# Designing a helical minibinder against RlmH: a mutation-by-mutation walk

A phenylalanine on a surface loop is the landmark of this site: several side chains from one binder helix converge on it. Around it lie an arginine-rich helix, a patch of aliphatic residues, and a glycine-containing loop. The target is ribosomal RNA large subunit methyltransferase H (RlmH), a bacterial enzyme that methylates 23S ribosomal RNA. The binder is a 69-residue minibinder.

Every structure and every outcome here is computed from a modelled interface, and none is measured.

Target sequence: MKIKILLVGKPTNPHYAALAQEYCRRIGRYLDIALETVPAQKLDQPVGHVRSQEAQRLLAKIEAKEWCVALDRTGVCLDSQQLAKKMNGWLQSGQRPLCFVIGGPIGLDEQVLHRADEKLALSAFTLAHELALVVLLEQLYRAFTLLRGEKYHK
Starting binder sequence: SEEEEEAALNQMMFELLIELFIQELGWTRAQAEALVAEKRAKYGDEEAISTLIYKLAELMDEAGLGNGY

The landmark is the target's Phe125, met by the binder's Tyr54, Ala57, Glu58 and Asp61. The binder's first helix runs along the target's Leu19, Glu22 and Tyr23, and its C-terminal Tyr69 sits by Ile102 and Gly103. Each design below is compared with the incumbent, the best design so far.

## Proline in place of Glu46, alanine in place of Ile53, valine in place of Ala57

All three sit on the binder's third helix. Glu46 lies against the target's Arg142, Ile53 against Val135, and Ala57 against Phe125. Together the mutations are predicted to strongly destabilize the complex, so the incumbent stays. The model finds no trustworthy placement for this binder, leaving no new contacts to read. Alanine's smaller side chain probably covers Val135 less well, though the three effects can't be separated.

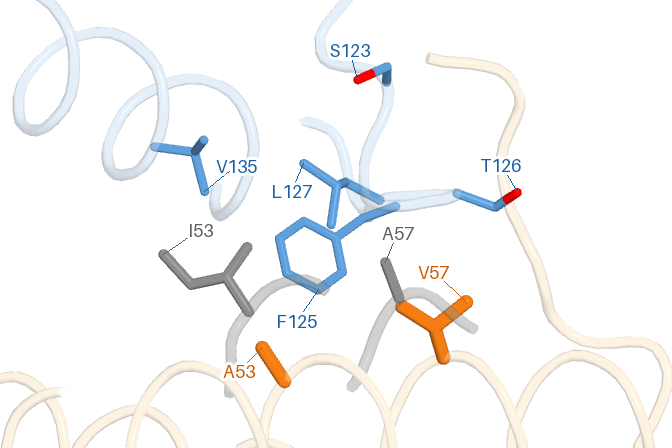
Close-up of alanine in place of Ile53 and valine in place of Ala57, with old side chains gray, new ones orange and target residues blue, including Phe125, Leu127 and Val135. Only one of the repeated predictions is pictured each time, with dashes for its possible hydrogen bonds; the text counts only contacts that most of the models share.

## Glutamine in place of Glu46, proline in place of Gly66

Glu46 rests on the target's Arg142, while Gly66, in the C-terminal loop, only grazes Thr126, Leu127 and Ala128. This pair is predicted to destabilize the complex, and the incumbent is kept. Gln46 now makes only slight contact with Arg142, and Pro66 has no lasting contact. Elsewhere, Met13 loses Tyr23 and Glu138, and Tyr54 loses Phe125. Glutamine is neutral, which likely weakens the attraction to Arg142.

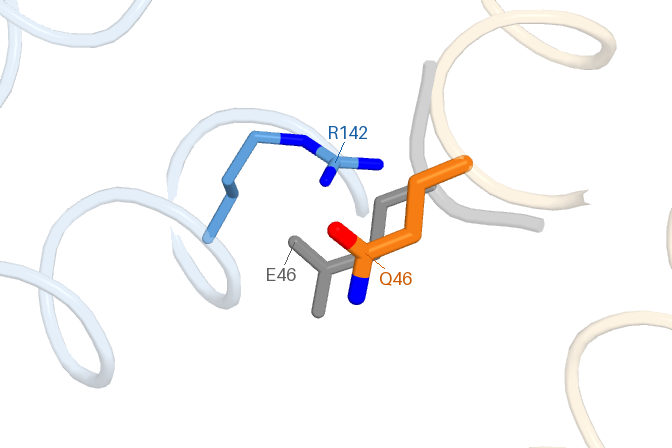
Close-up of glutamine in place of Glu46, with the target's Arg142.

## Glutamine in place of Glu6, alanine in place of Glu58

Glu6, on the first helix, hydrogen-bonds to the target's Tyr141; Glu58 lies against Phe125. The double mutation is predicted to destabilize the complex and isn't carried forward. Yet Gln6 hydrogen-bonds to both Arg26 and Tyr141 and touches Tyr152, and Ala58 still meets Phe125. The losses are elsewhere: Leu9 from Tyr141, Met12 from Glu22, and Asn67 from the backbone of His129. One possible reason is that both mutations remove negative charge from a binder facing many arginines.

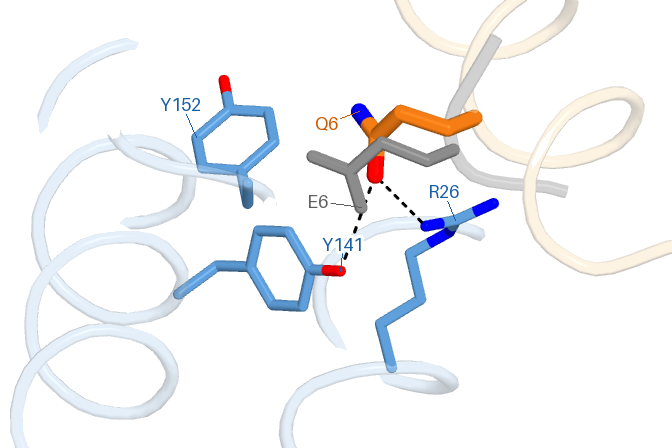
Close-up of glutamine in place of Glu6, with the target's Arg26, Tyr141 and Tyr152.

## Glutamine in place of Glu6, phenylalanine in place of Tyr54

Glu6 is again the residue bonded to Tyr141, and Tyr54 stacks its bulk against Phe125. This design, too, is predicted to destabilize the complex; the incumbent holds. Gln6 makes the same new contacts as before, but Phe54 leaves Phe125 for the target's Ser123. Asn67 also loses its backbone pairing with Leu127. Glutamine's extra hydrogen bond may not make up for the lost charge, but neither design isolates it.

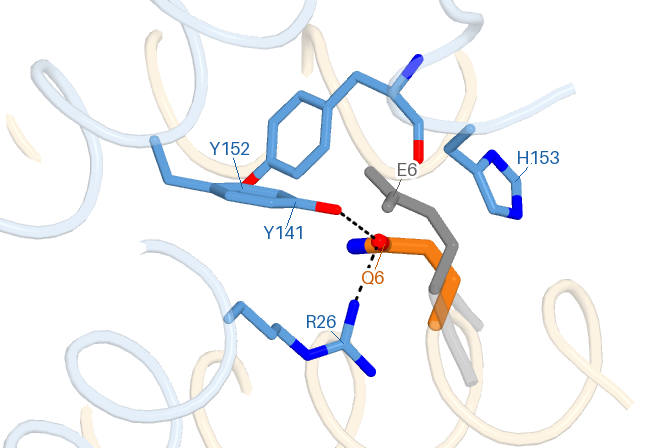
Close-up of glutamine in place of Glu6, with the target's Arg26, Tyr141, Tyr152 and His153.

## Tyrosine in place of Met13, glutamate in place of Ser50, histidine in place of Asn67

Met13 nestles among the target's Leu19, Tyr23, Val134 and Glu138. Ser50 has no lasting contact, and Asn67 touches Pro105 and Ala128 while hydrogen-bonding to Leu127 and His129. The trio is predicted to leave stability about unchanged, so the incumbent remains. Tyr13 keeps Leu19 and Val134 and hydrogen-bonds to Glu138; Glu50 still touches nothing steadily. His67 keeps Pro105 and the Leu127 pairing, and gains Ile106. Tyrosine, both aromatic and polar, plausibly suits this mixed pocket.

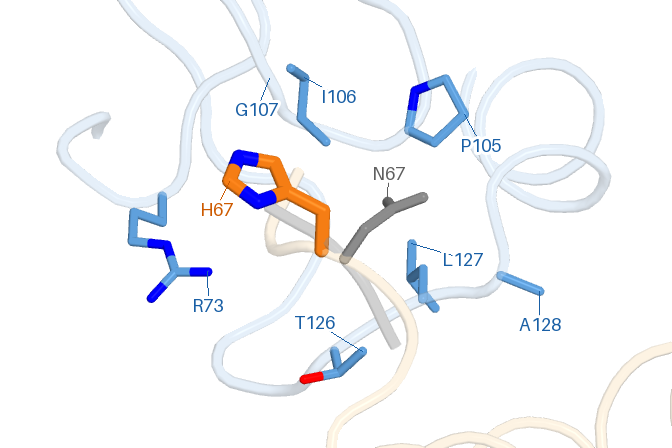
Close-up of histidine in place of Asn67, with target residues including Pro105, Ile106, Leu127 and Ala128.

## Methionine in place of Leu9, alanine in place of Ser50, arginine in place of Asp61

Leu9 touches the target's Glu22, Tyr23, Arg26 and Tyr141. Ser50 is idle, and Asp61 lies on Phe125 with a hydrogen bond to Thr126. The combination is predicted to strongly destabilize the complex, and it is dropped. Met9 retains only Glu22, Ala50 picks up Arg142, and Arg61 merely brushes Ser123. Arginine's size and reversed charge may not suit the place Asp61 held, though the blame can't be divided.

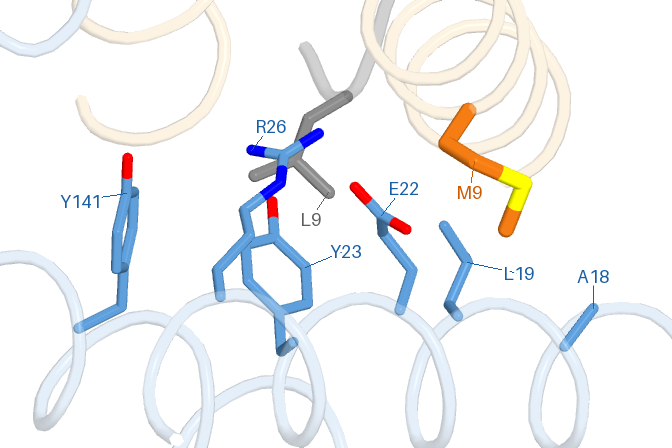
Close-up of methionine in place of Leu9, with target residues including Glu22, Tyr23, Arg26 and Tyr141.

## Arginine in place of Leu20, glutamate in place of Tyr69

Leu20 lies against the target's Tyr16. Tyr69 is far busier, touching Leu71, Ile102, Gly103, Gly104, His129 and Ala132, with hydrogen bonds to the loop backbone. This design is predicted to destabilize the complex, leaving the incumbent in place. Arg20 still reaches Tyr16, but Glu69 has no steady contact at all. A charged side chain without a ring is probably a poor substitute in that largely nonpolar pocket.

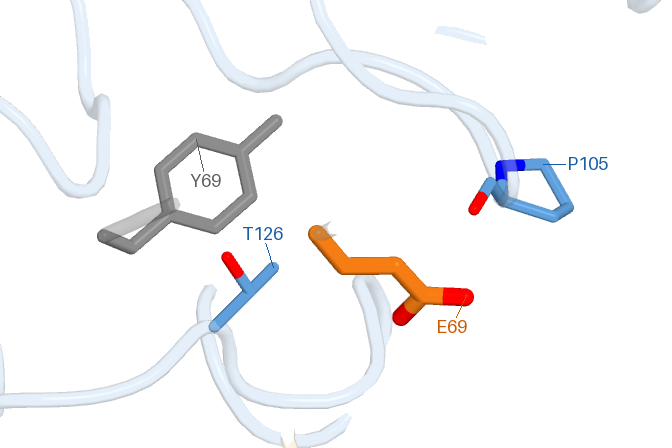
Close-up of glutamate in place of Tyr69, the old binder laid onto the new pose, with the target's Pro105 and Thr126.

## Valine in place of Gly66, phenylalanine in place of Tyr69

Gly66 grazes the loop at Thr126 to Ala128, and Tyr69 has the broad set of contacts just described. Predicted stability is about unchanged, and the incumbent continues. Val66 now rests on Thr126, while Phe69 keeps Ile102, Gly103, His129 and Ala132 but loses its hydrogen bonds. The retained aromatic ring likely preserves much of what this pocket needs.

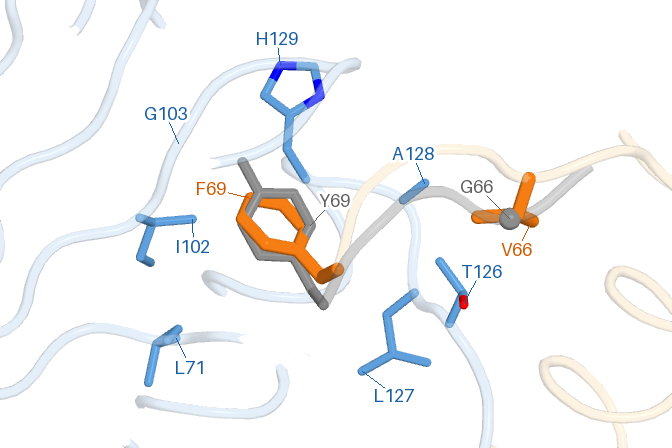
Close-up of phenylalanine in place of Tyr69 and valine in place of Gly66, with target residues including Ile102, Gly103, Thr126 and His129.

## Histidine in place of Glu5, valine in place of Ile53, aspartate in place of Glu58

Glu5 forms a salt bridge with the target's Arg29, and its backbone bonds to Arg26. Ile53 touches Val135, and Glu58 touches Phe125. This trio is predicted to strongly stabilize the complex and becomes the new incumbent. The binder shifts on the target: His5 has no steady contact, Val53 meets Val134 and Val135, and Asp58 stays on Phe125. Glu6 now forms salt bridges with Arg25 and Arg29, whose opposite charges may compensate for losing Glu5. No single mutation earns the credit.

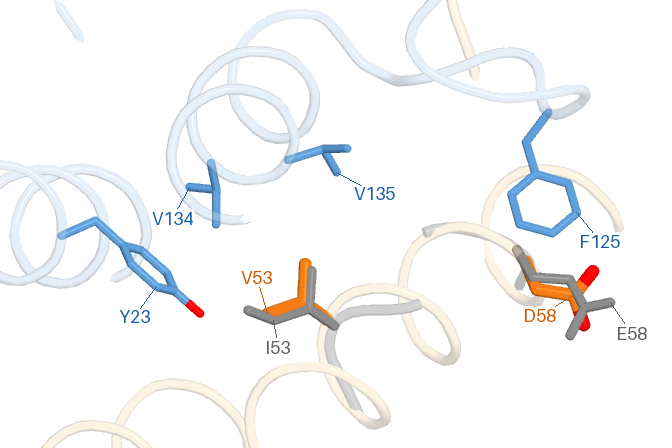
Close-up of valine in place of Ile53 and aspartate in place of Glu58, the old binder laid onto the new pose, with the target's Tyr23, Phe125, Val134 and Val135.

## Aspartate in place of Leu20, arginine in place of Ser50

In the shifted pose, Leu20 touches the target's His15 and Tyr16, and Ser50 hydrogen-bonds to Glu138 and Arg142. The two mutations are predicted to strongly destabilize the complex, so they go no further. No reliable pose emerges. Arg50 would bring positive charge toward Arg142, a likely source of repulsion, but Asp20 may matter as much.

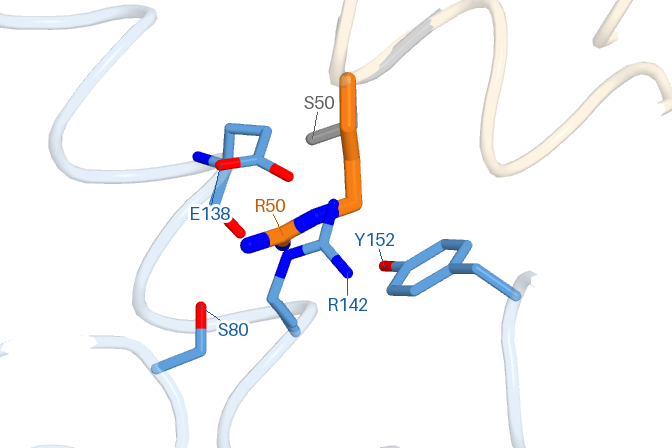
Close-up of arginine in place of Ser50, the variant laid onto the earlier design's pose, with the target's Ser80, Glu138, Arg142 and Tyr152.

## Glutamine in place of Glu24, glycine in place of Leu65

Glu24, on the first helix, hydrogen-bonds to the target's Tyr16 and lies against it; Leu65 barely reaches Ala128. The pair is predicted to strongly destabilize the complex, and the incumbent survives. The modelled binder again lacks a dependable position. Glutamine can hydrogen-bond too, so the old contacts don't explain so large a drop.

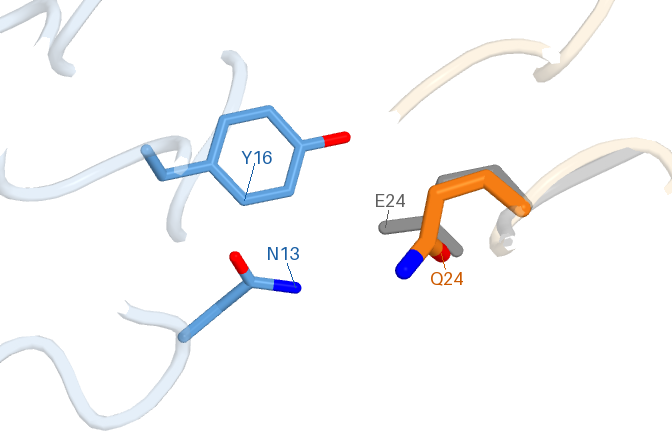
Close-up of glutamine in place of Glu24, the variant laid onto the earlier design's pose, with the target's Asn13 and Tyr16.

## Serine in place of Leu16, glutamate in place of Asp58

Leu16 touches the target's His15, Ala18 and Leu19, and Asp58 touches Phe125. The pair is predicted to stabilize the complex and is carried forward as the new incumbent. Ser16 keeps His15 and Leu19 but drops Ala18; Glu58, the starting residue restored, stays on Phe125. Asn67 also gains Ala128. A small polar side chain may suit the spot beside His15, although the contacts explain little of the gain.

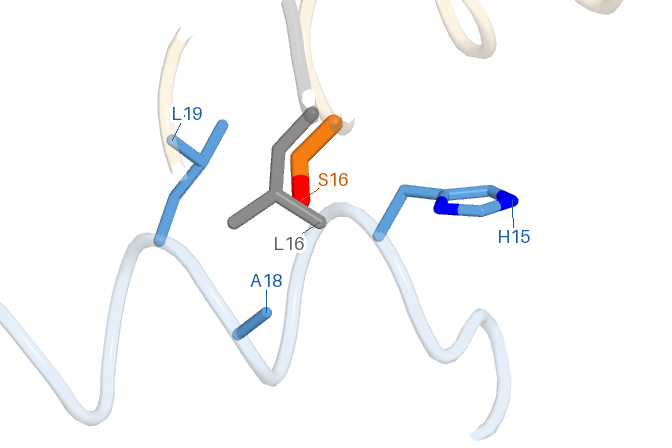
Close-up of serine in place of Leu16, with the target's His15, Ala18 and Leu19.

## Aspartate in place of Ser16, lysine in place of Tyr54, phenylalanine in place of Tyr69

Ser16 rests on the target's His15 and Leu19. Tyr54 touches Val135 and hydrogen-bonds to Glu138 and Gln139, while Tyr69 fills the Ile102 pocket. Predicted stability hardly moves, and the incumbent stays. Asp16 adds a hydrogen bond to His15, Lys54 ends up near the like-charged Arg142, and Phe69 keeps the pocket without its hydrogen bonds. The gain at 16 may offset the repulsion at 54.

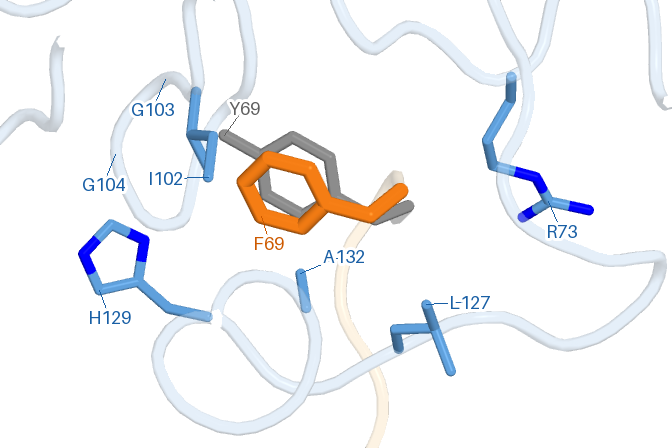
Close-up of phenylalanine in place of Tyr69, with target residues including Arg73, Ile102, Gly103 and Ala132.

## Tyrosine in place of Glu6, valine in place of Leu9, alanine in place of Val53

Glu6 forms salt bridges with the target's Arg25 and Arg29, despite sitting near the like-charged Glu22. Leu9 touches Glu22, and Val53 touches Val134. The trio is predicted to destabilize the complex and is set aside. Tyr6 barely meets Arg25, Val9 holds Glu22, and Ala53 only skims Leu131. Glu46 also loses Tyr141. Tyr6 gives up a charge pairing without a solid contact in return, a plausible part of the cost.

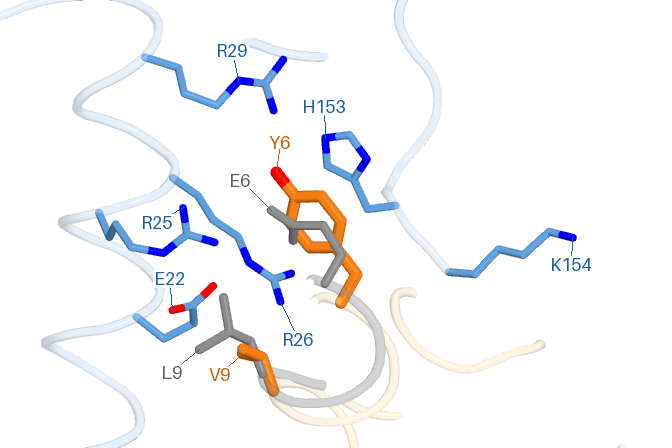
Close-up of tyrosine in place of Glu6 and valine in place of Leu9, with target residues including Glu22, Arg25, Arg26 and Arg29.

## Tryptophan in place of Glu6, threonine in place of Glu19, serine in place of Gly68

Glu6 has the same arginine salt bridges, Glu19 touches the target's His15, and Gly68 lightly brushes Arg73, Thr126 and Leu127. The prediction is near-neutral, and the incumbent keeps its place. Trp6 lies across Arg26 and Arg29, Thr19 stays on His15, and Ser68 settles on Arg73. Tryptophan's large surface may make up for the missing charge.

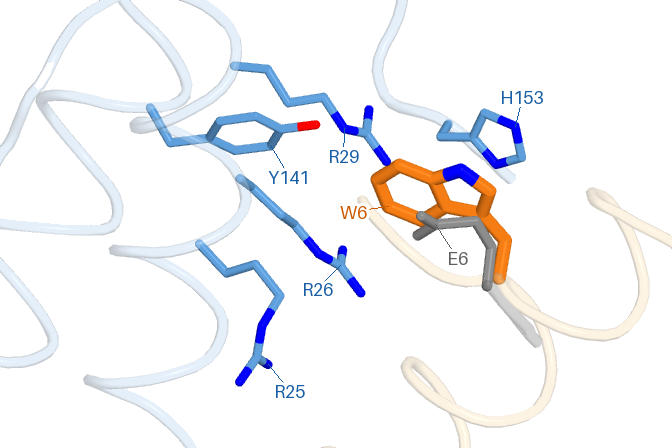
Close-up of tryptophan in place of Glu6, with target residues including Arg25, Arg26, Arg29 and Tyr141.

## Arginine in place of Glu6, serine in place of Asn10, phenylalanine in place of Tyr69

Glu6 pairs with Arg25 and Arg29, Asn10 hydrogen-bonds to the target's Arg26, and Tyr69 occupies its usual pocket. Once more, predicted stability is about the same, and the incumbent isn't replaced. Arg6 turns to His153 with a hydrogen bond, and Ser10 keeps the bond to Arg26. Phe69 retains its ring contacts and backbone bonds; it lacks the hydroxyl, which fits the loss of its side-chain bonds to Gly103 and Gly104.

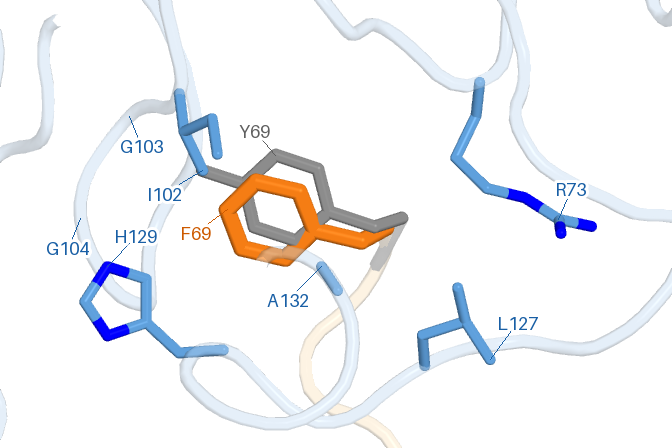
Close-up of phenylalanine in place of Tyr69, with target residues including Ile102, Gly103, Gly104 and His129.

## Glutamine in place of Met13, lysine in place of Val53, tyrosine in place of Gly66

Met13 touches the target's Leu19, Glu22 and Tyr23, Val53 touches Val134, and Gly66 only grazes its loop. This design is predicted to strongly destabilize the complex, and the incumbent stands. The model can't place the binder with confidence. Gln13 and Lys53 would put polar or charged groups against Leu19 and Val134, a likely mismatch.

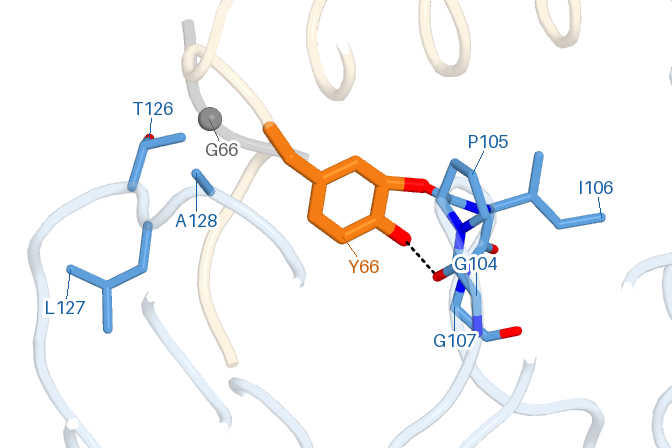
Close-up of tyrosine in place of Gly66, with target residues including Pro105, Thr126, Leu127 and Ala128.

## The design that stands at the end

The overall best is the design from the Ser16 and Glu58 step. It differs from the start by His5, Ser16 and Val53, and is predicted to be strongly stabilized relative to it.

Final binder sequence: SEEEHEAALNQMMFESLIELFIQELGWTRAQAEALVAEKRAKYGDEEAISTLVYKLAELMDEAGLGNGY

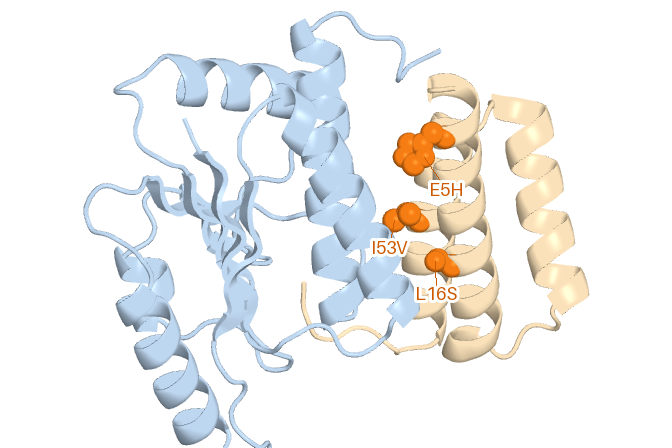
The whole final complex, target pale blue and binder pale orange, with side chains that differ from the start as orange spheres.

## What this target wants from a binder

Mutations always came in groups, so these lessons are what the predictions favor, not isolated effects.

On the third helix, position 53 favors a mid-sized aliphatic side chain against Val134 and Val135: valine does well, while alanine and lysine appear only in destabilized designs. Position 46 favors glutamate near the target's arginines, and position 58 an acid beside Phe125. Serine is a safe choice at 50; avoid arginine there.

On the first helix, keep leucine at 9 and 20, and methionine or tyrosine at 13. Position 16 accepts small polar or acidic residues near His15. Position 6 is more forgiving: glutamate suits the arginines, and tryptophan or arginine can find other contacts, but glutamine and tyrosine fare worse in company.

At the C-terminus, position 69 wants an aromatic ring. Phenylalanine is tolerated repeatedly; glutamate loses the pocket. At 66, glycine or valine looks safer than proline or tyrosine.